# Side-chain replacements in a nanobody modelled against a BMC domain protein

The nanobody covered a patch where helices, loops and strands meet on its target, a BMC domain-containing protein from Oscillospiraceae. Charged side chains lay beside leucines and prolines on this surface. All structures and binding outcomes described here were computed, and none was measured.

Target sequence: MRKEADRTDVLSAKRTAMVKCTVISRPSQSVVQMLSRKICDRELRERLRLEPPDAVGICQGSVLEMMEAGDIAEKASGVTAGELGGSCPQHITCLAILGSISAVNAAVDAVCTKLENR

Starting nanobody sequence: QVQLQESGGGLVQAGGSLRLSCATSTHLDRFYSIAWFRQAPGKEREFVAVLRASNGNTDYANSVKNRFTISRDNAKNTVYLQMNSLKPEDTAVYYCAAVSPWRDARSPSGDYNWGQGTQVTVSS

The predicted pose of the binder on its target:
């Protein structure tokens, strides 16, 4: 259940930039196919097409936040992170976090915790 | 299709050291992990160490932390397990495995590419 964010309310990114994250467990073939087209890293796209992950975390925020999120995620658990391409007005981008269900949940939790405390 | 070969096992006194090698028959892409497991007689395979090729991250079982070190030589398609301060409890057949990128490398699976194993025996 997503709550409409008030800047003072939420888990409340003290900064005005809000990082949004979600976890998709056992992503559908259609979702995997969308990811395989959007991931910028060619080698990761190829691997995704060969073998779908058990879960996908998707985080959205500024380019700087998503670079940091990728490092946080990969240090927190055994996941692989990659940037998603596409339209990116005002330096907003998405990060995919790929792995097992437990690893992705741990990585996304770490990302959200670290970036909320900034 | 990919074959892994462990080597470097043997008999060693407690407190000694050994270095195990895990060579792969072909280059594995950077998204695989190479993990070491061990199996003592009558027990199931247990996780020892893992190296994630994409970023060099390593992880270890608590029982071997600070005594064992996993490393790699990409030029030779070889991953090493340096085992120091060996104890009789470390006696086992040691296996390496290539673990695909989306799997939990700490858990054994029958569908990994396993080597044949190398015996390590630590005498008291």
């Amino acid at each position: 259940m997503r709550k409409e964010a008030d800047r003072t309310d939420v888990l409340s990114a003290k900064r005005t930039a809000m990082v949004k994250c979600t976890v998709i467990s056992r992503p559908s073939q259609s979702v995997v196919q969308m990811l395989s087209r959007k991931i910028c890293d060619r080698e990761l796209r190829e691997r995704l097409r060969l073998e779908p992950p058990d879960a996908v975390g998707i985080c959205q925020g500024s380019v700087l936040e998503m670079m940091e999120a990728g490092d946080i995620a990969e240090k927190a658990s055994g996941v692989t992170a990659g940037e998603l391409g596409g339209s990116c007005p005002q330096h907003i981008t998405c990060l995919a976090i790929l792995g097992s269900i437990s690893a992705v949940n741990a990585a996304v939790d770490a990302v959200c915790t670290k970036l909320e405390n900034r | 299709q990919v074959q892994l070969q462990e080597s470097g096992g043997g008999l060693v006194q407690a407190g000694g050291s050994l270095r195990l090698s895990c060579a792969t028959s072909t280059h594995l892409d950077r998204f695989y992990s190479i993990a070491w497991f061990r199996q003592a007689p009558g027990k199931e395979r247990e996780f020892v160490a893992v190296l994630r090729a994409s970023n060099g991250n390593t992880d270890y079982a608590n029982s071997v932390k600070n005594r064992f070190t996993i490393s790699r030589d990409n030029a030779k398609n070889t991953v090493y397990l340096q085992m120091n301060s060996l104890k009789p409890e470390d006696t086992a057949v040691y296996y390496c495995a290539a673990v695909s990128p989306w799997r939990d490398a700490r858990s054994p699976s029958g569908d990994y590419n396993w080597g044949q194993g190398t015996q390590v025996t630590v005498s008291s």

Residues were numbered sequentially along each chain, not by an antibody scheme, and belong to the nanobody unless assigned to the target. Each candidate was built on and compared with the template, the best design up to that point.

## 1. R52E/N55V/P101F

R52E/N55V/P101F was a poorer predicted binder than the starting template. In CDR2, R52 had rested on target G78 and hydrogen-bonded to target T80, while N55 grazed target E74. P101 in CDR3 had lain against target R47. The candidate had no reliable pose, so charge reversal and added bulk remained only possible causes.

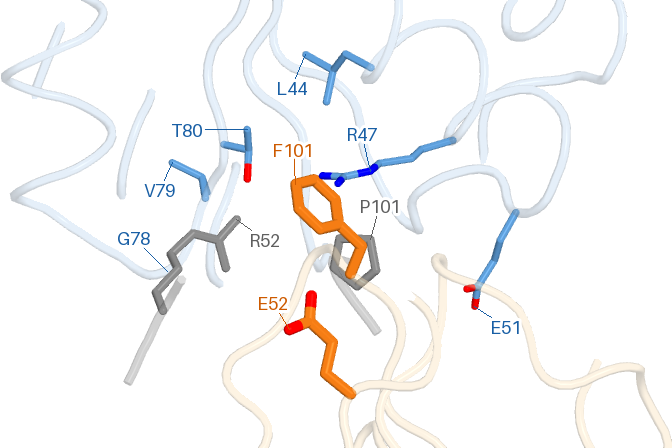
P101F and R52E near target R47, G78 and T80, with old side chains gray, new ones orange and target residues blue. Here and below, any dashes link polar atoms that lie close in one sampled model; the text goes by what most predictions agree on, which may be fewer bonds.

## 2. D29S/W102N

D29S/W102N also gave a poorer predicted binder. D29 in CDR1 had formed a salt bridge with target R47, and W102 in CDR3 had filled a pocket lined by target L44, R47, L48, E51, P52, P53 and L98. No dependable pose emerged, but a small polar asparagine seemed unlikely to cover that largely nonpolar surface.

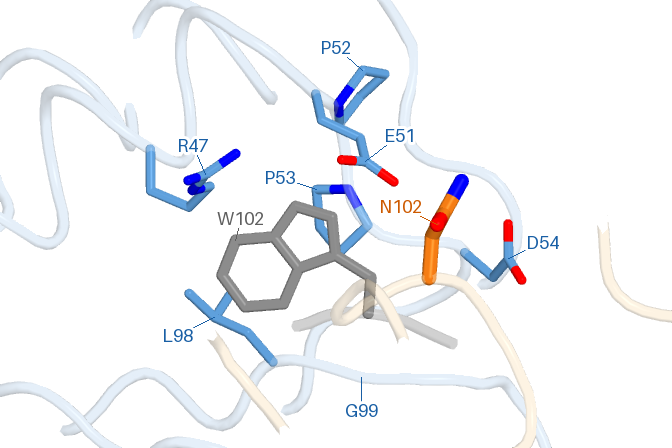
W102N, overlaid on the template's pose, near target R47, P52, P53 and L98.

## 3. F31S/Y32S

With F31S/Y32S, the nanobody was a poorer predicted binder. Both CDR1 rings had leaned on target R47, and F31 also reached target E43, L44 and T80. The candidate's placement was uncertain; the serines probably offered too little surface to replace the rings.

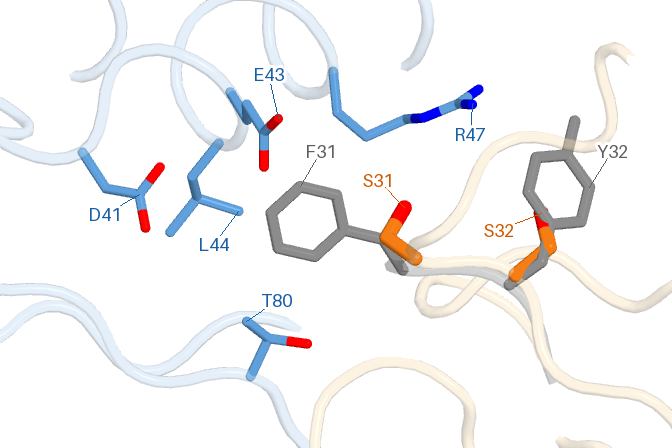
F31S and Y32S, overlaid on the template's pose, near target E43, L44, R47 and T80.

## 4. N57K/W102F

N57K/W102F was a better predicted binder and became the template. In CDR2, the hydrogen bond from position 57 moved from the backbone of target E74 to that of target K75. F102 kept the tryptophan's pocket contacts, exchanging its bond to the target E51 backbone for a backbone-to-backbone bond with target D54. The smaller ring apparently sufficed, although neither replacement could be credited alone.

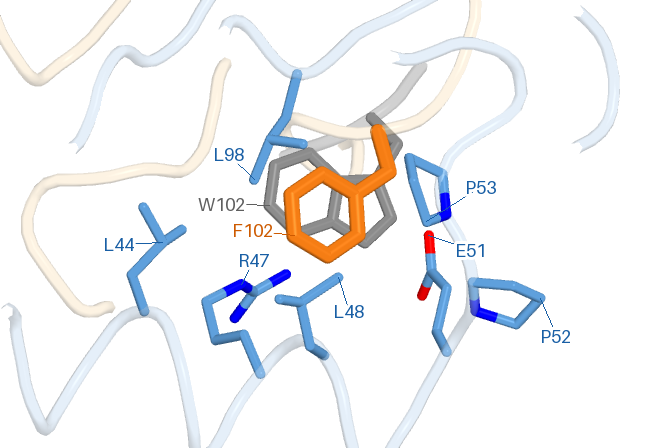
W102F among target L44, R47, L48, E51, P52, P53 and L98.

## 5. R52S/N55D

R52S/N55D produced a far poorer predicted binder, with no trustworthy pose. Serine may have been too short to cover target G78 as R52 had, and D55 may have been repelled by target E74, which N55 had lightly touched.

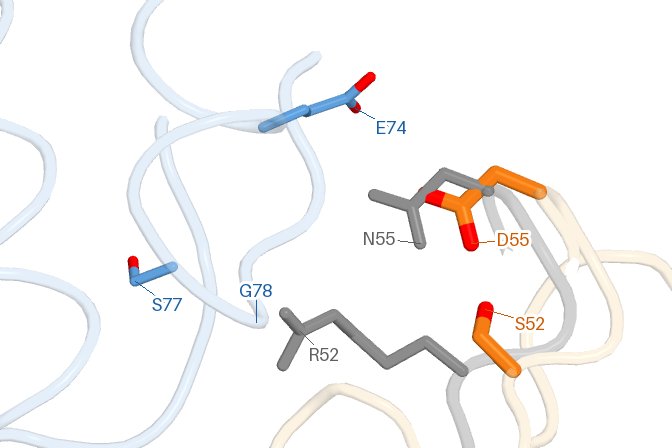
R52S and N55D near target E74, S77 and G78.

## 6. S100L/F102Q

The S100L/F102Q candidate was a far poorer predicted binder and could not be placed reliably. Leucine lacked the hydroxyl of S100, which had hydrogen-bonded to target E51, while glutamine substituted an amide for the pocket-filling ring. Both CDR3 positions plausibly mismatched their surroundings.

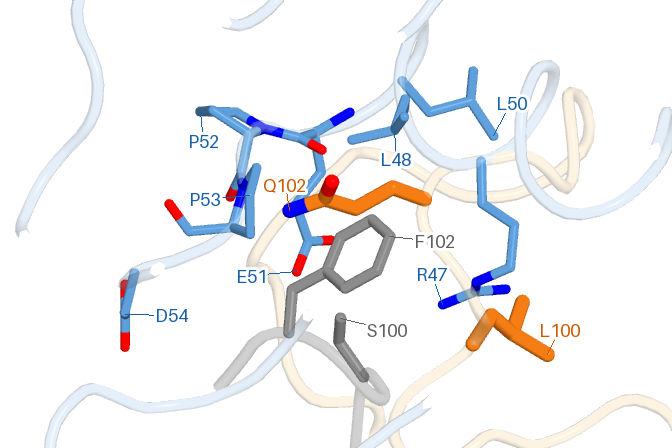
F102Q and S100L, overlaid on the template's pose, near target R47, L48, E51 and P53.

## 7. R52Y/P101A/S107D

R52Y/P101A/S107D yielded a better predicted binder and was carried forward. Y52 lay on target G78 as arginine had, suggesting that a broad side chain served there without positive charge. A101 gave up the proline's contact with target R47 and only brushed target G78, T80, G99 and S100, while Y32 gained a hydrogen bond to target R47. CDR3 position 107 made no persistent contact before or after. The individual contributions were unresolved.

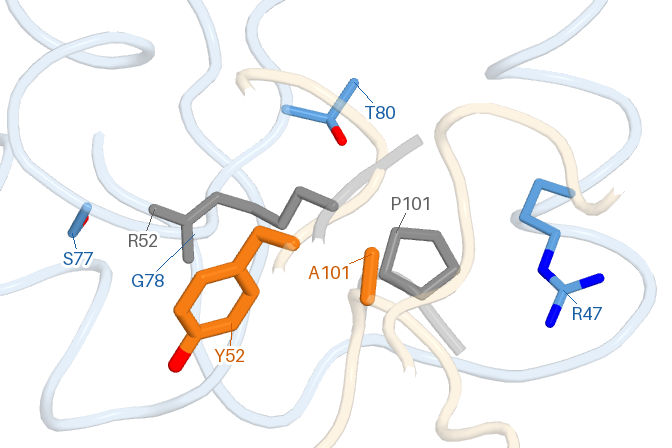
P101A and R52Y near target R47, S77, G78 and T80.

## 8. A53G/S109N

A53G/S109N was a better predicted binder and became the next template. Neither position 53 in CDR2 nor position 109 in CDR3 touched the target consistently in either design, so contacts did not explain the gain. An effect on loop conformation was one possibility.

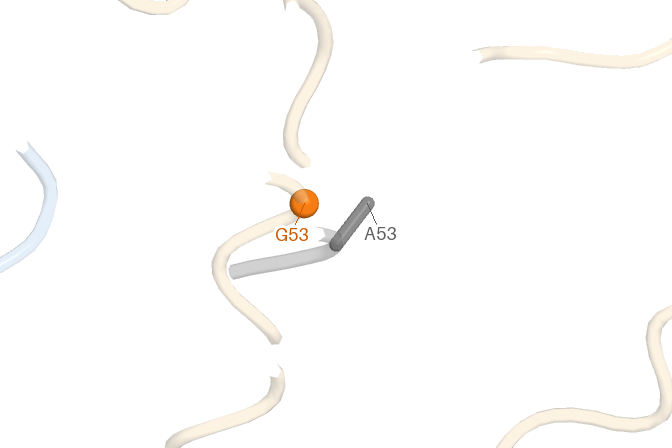
A53G, with no target residue close enough to be drawn.

## 9. F31Y/S54T/S100V

F31Y/S54T/S100V made the nanobody a far poorer predicted binder. Y31 kept the ring's packing and added a hydrogen bond to target D41. In CDR2, T54 retained the serine's bond to the target V79 backbone and also touched target T80. D29 gained a salt bridge with target R47, and D104 gained contacts with target D54 and S100.

However, V100 merely rested on target E51, whereas serine had hydrogen-bonded to target R47 and E51, and R30 lost its salt bridges with target D41 and E43. These polar losses appeared to outweigh the additions.

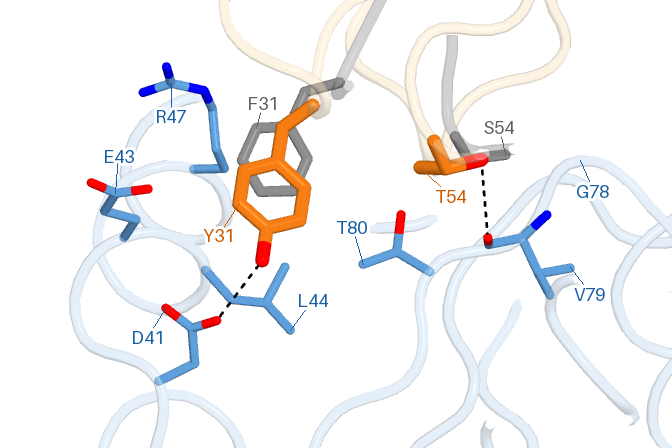
F31Y and S54T near target D41, E43, R47, V79 and T80.

## 10. Y32P/F102Y

Y32P/F102Y was a far poorer predicted binder, and its pose was unresolved. Proline removed the ring lying against target R47 and may have distorted CDR1. Tyrosine brought a hydroxyl to the leucine-lined pocket, where it may have lacked a partner. Either replacement could have been responsible.

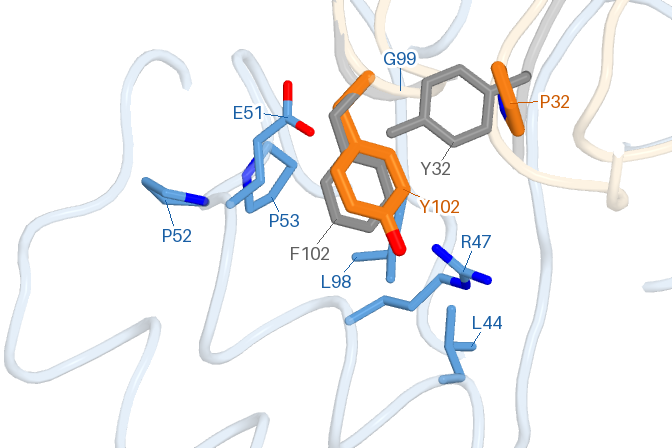
F102Y and Y32P near target L44, R47, P53 and L98.

## 11. N55D/A101P

Combining N55D/A101P gave a far poorer predicted binder. In this template N55 hydrogen-bonded to the backbones of target E74 and S77, but D55 only grazed target E74, plausibly because a carboxylate cannot donate to backbone carbonyls. P101 again lay against target R47, and D29 formed a salt bridge with that arginine. Meanwhile, Y32 and S100 lost their contacts with it, and F102 no longer touched target E51.

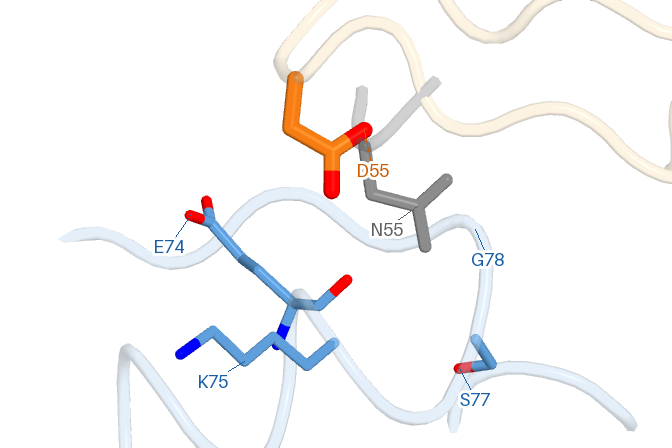
N55D near target E74, K75, S77 and G78.

## 12. R30N/F102M/D104T

R30N/F102M/D104T was a far poorer predicted binder with no credible pose. Asparagine lacked the charge that had paired R30 in CDR1 with target D41 and E43, and flexible methionine may have filled the pocket less well than a ring. D104 in CDR3 had only skimmed target D54 and S100.

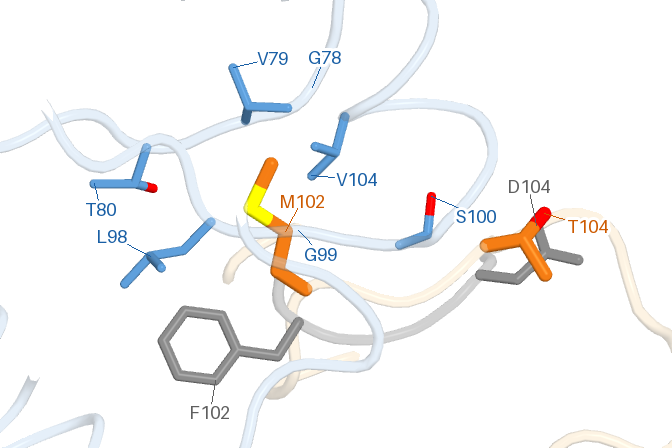
F102M and D104T, overlaid on the template's pose, near target T80, L98, G99 and S100.

## 13. S100R/R103Y

The CDR3 pair S100R/R103Y gave a far poorer predicted binder. R100 formed a salt bridge with target E51 in place of the serine's hydrogen bonds to target R47 and E51. R103 had formed salt bridges with target E51 and D54 and bonded to the target P52 backbone; Y103 only packed against and hydrogen-bonded to target E51. Y32, N55 and K57 also lost contacts, suggesting that relocating the arginine disturbed the wider interface.

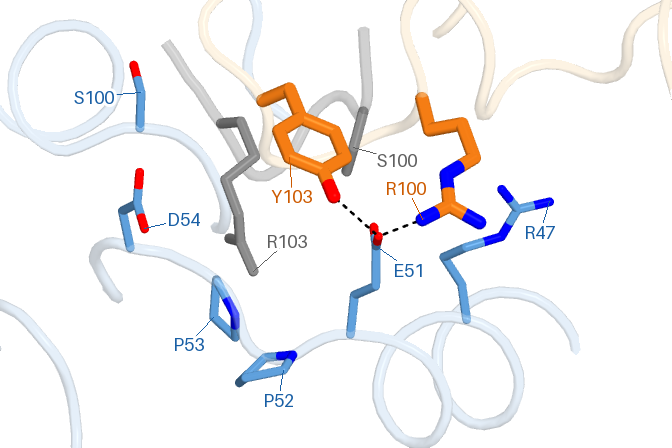
R103Y and S100R near target R47, E51, P52 and D54.

## 14. F31Y/S54T

F31Y/S54T was a poorer predicted binder. Y31 preserved the ring's contacts, and T54 kept the backbone bond to target V79 while also packing against it. Yet R30 again lost its salt bridges, and Y32 left target R47. D29 paired with that arginine but also approached the like-charged target E43. The setback was smaller than in candidate 9, suggesting that S100V had carried a cost of its own there.

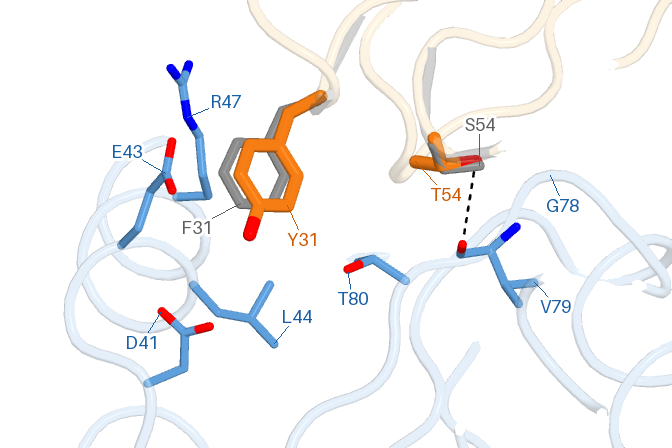
F31Y and S54T near target D41, E43, R47, V79 and T80.

## 15. R30Q/F31K/N55R

R30Q/F31K/N55R was a far poorer predicted binder and had no reliable placement. It removed the charge facing target D41 and E43, put a cation where a ring had met target R47, and replaced the amide bonded to the target E74 and S77 backbones. Any of these could have contributed.

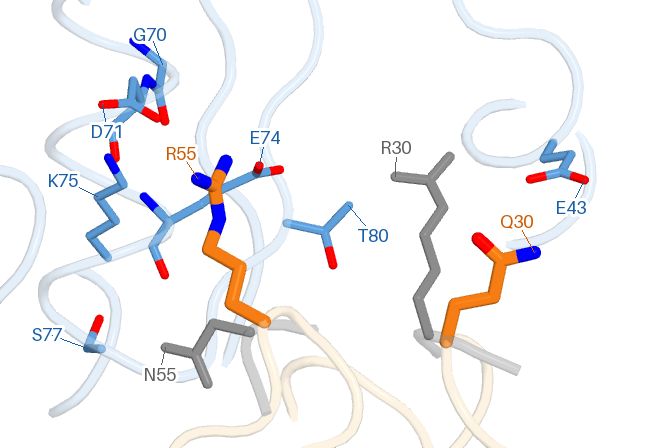
N55R and R30Q, overlaid on the template's pose, near target E43, E74, K75 and S77.

## What the predictions favored

The best design was candidate 8, carrying R52Y/A53G/N57K/P101A/F102/S107D/S109N, where F102 came from the replacement W102F. It was a far better predicted binder than the starting nanobody, with a confidently modelled interface.

Final nanobody sequence: QVQLQESGGGLVQAGGSLRLSCATSTHLDRFYSIAWFRQAPGKEREFVAVLYGSNGKTDYANSVKNRFTISRDNAKNTVYLQMNSLKPEDTAVYYCAAVSAFRDARDPNGDYNWGQGTQVTVSS

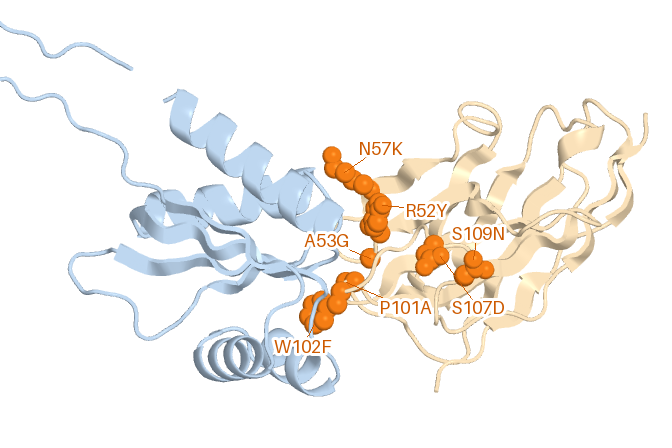
The final complex, with the target pale blue, the nanobody pale orange and side chains that differ from the start shown as orange spheres.

Because replacements were always combined, preferences at single positions remained inferences. The predictions favored aromatic packing at the center: F102 in the pocket around target L44, L48, P53 and L98, with F31 and Y32 against target R47. Arginines at 30 and 103 met the flanking acidic pairs, target D41/E43 and E51/D54, and a small hydroxyl at 100 bonded to target R47 and E51. In CDR2, they favored a broad side chain at 52 over target G78, with S54, N55 and K57 hydrogen-bonding to the target backbone between E74 and V79.

The predictions argued against losing the aromatic rings or flanking arginines, adding hydroxyls to F31 or F102, enlarging S100, or placing an acid at 55. New contacts did not rescue candidates that disrupted this arrangement.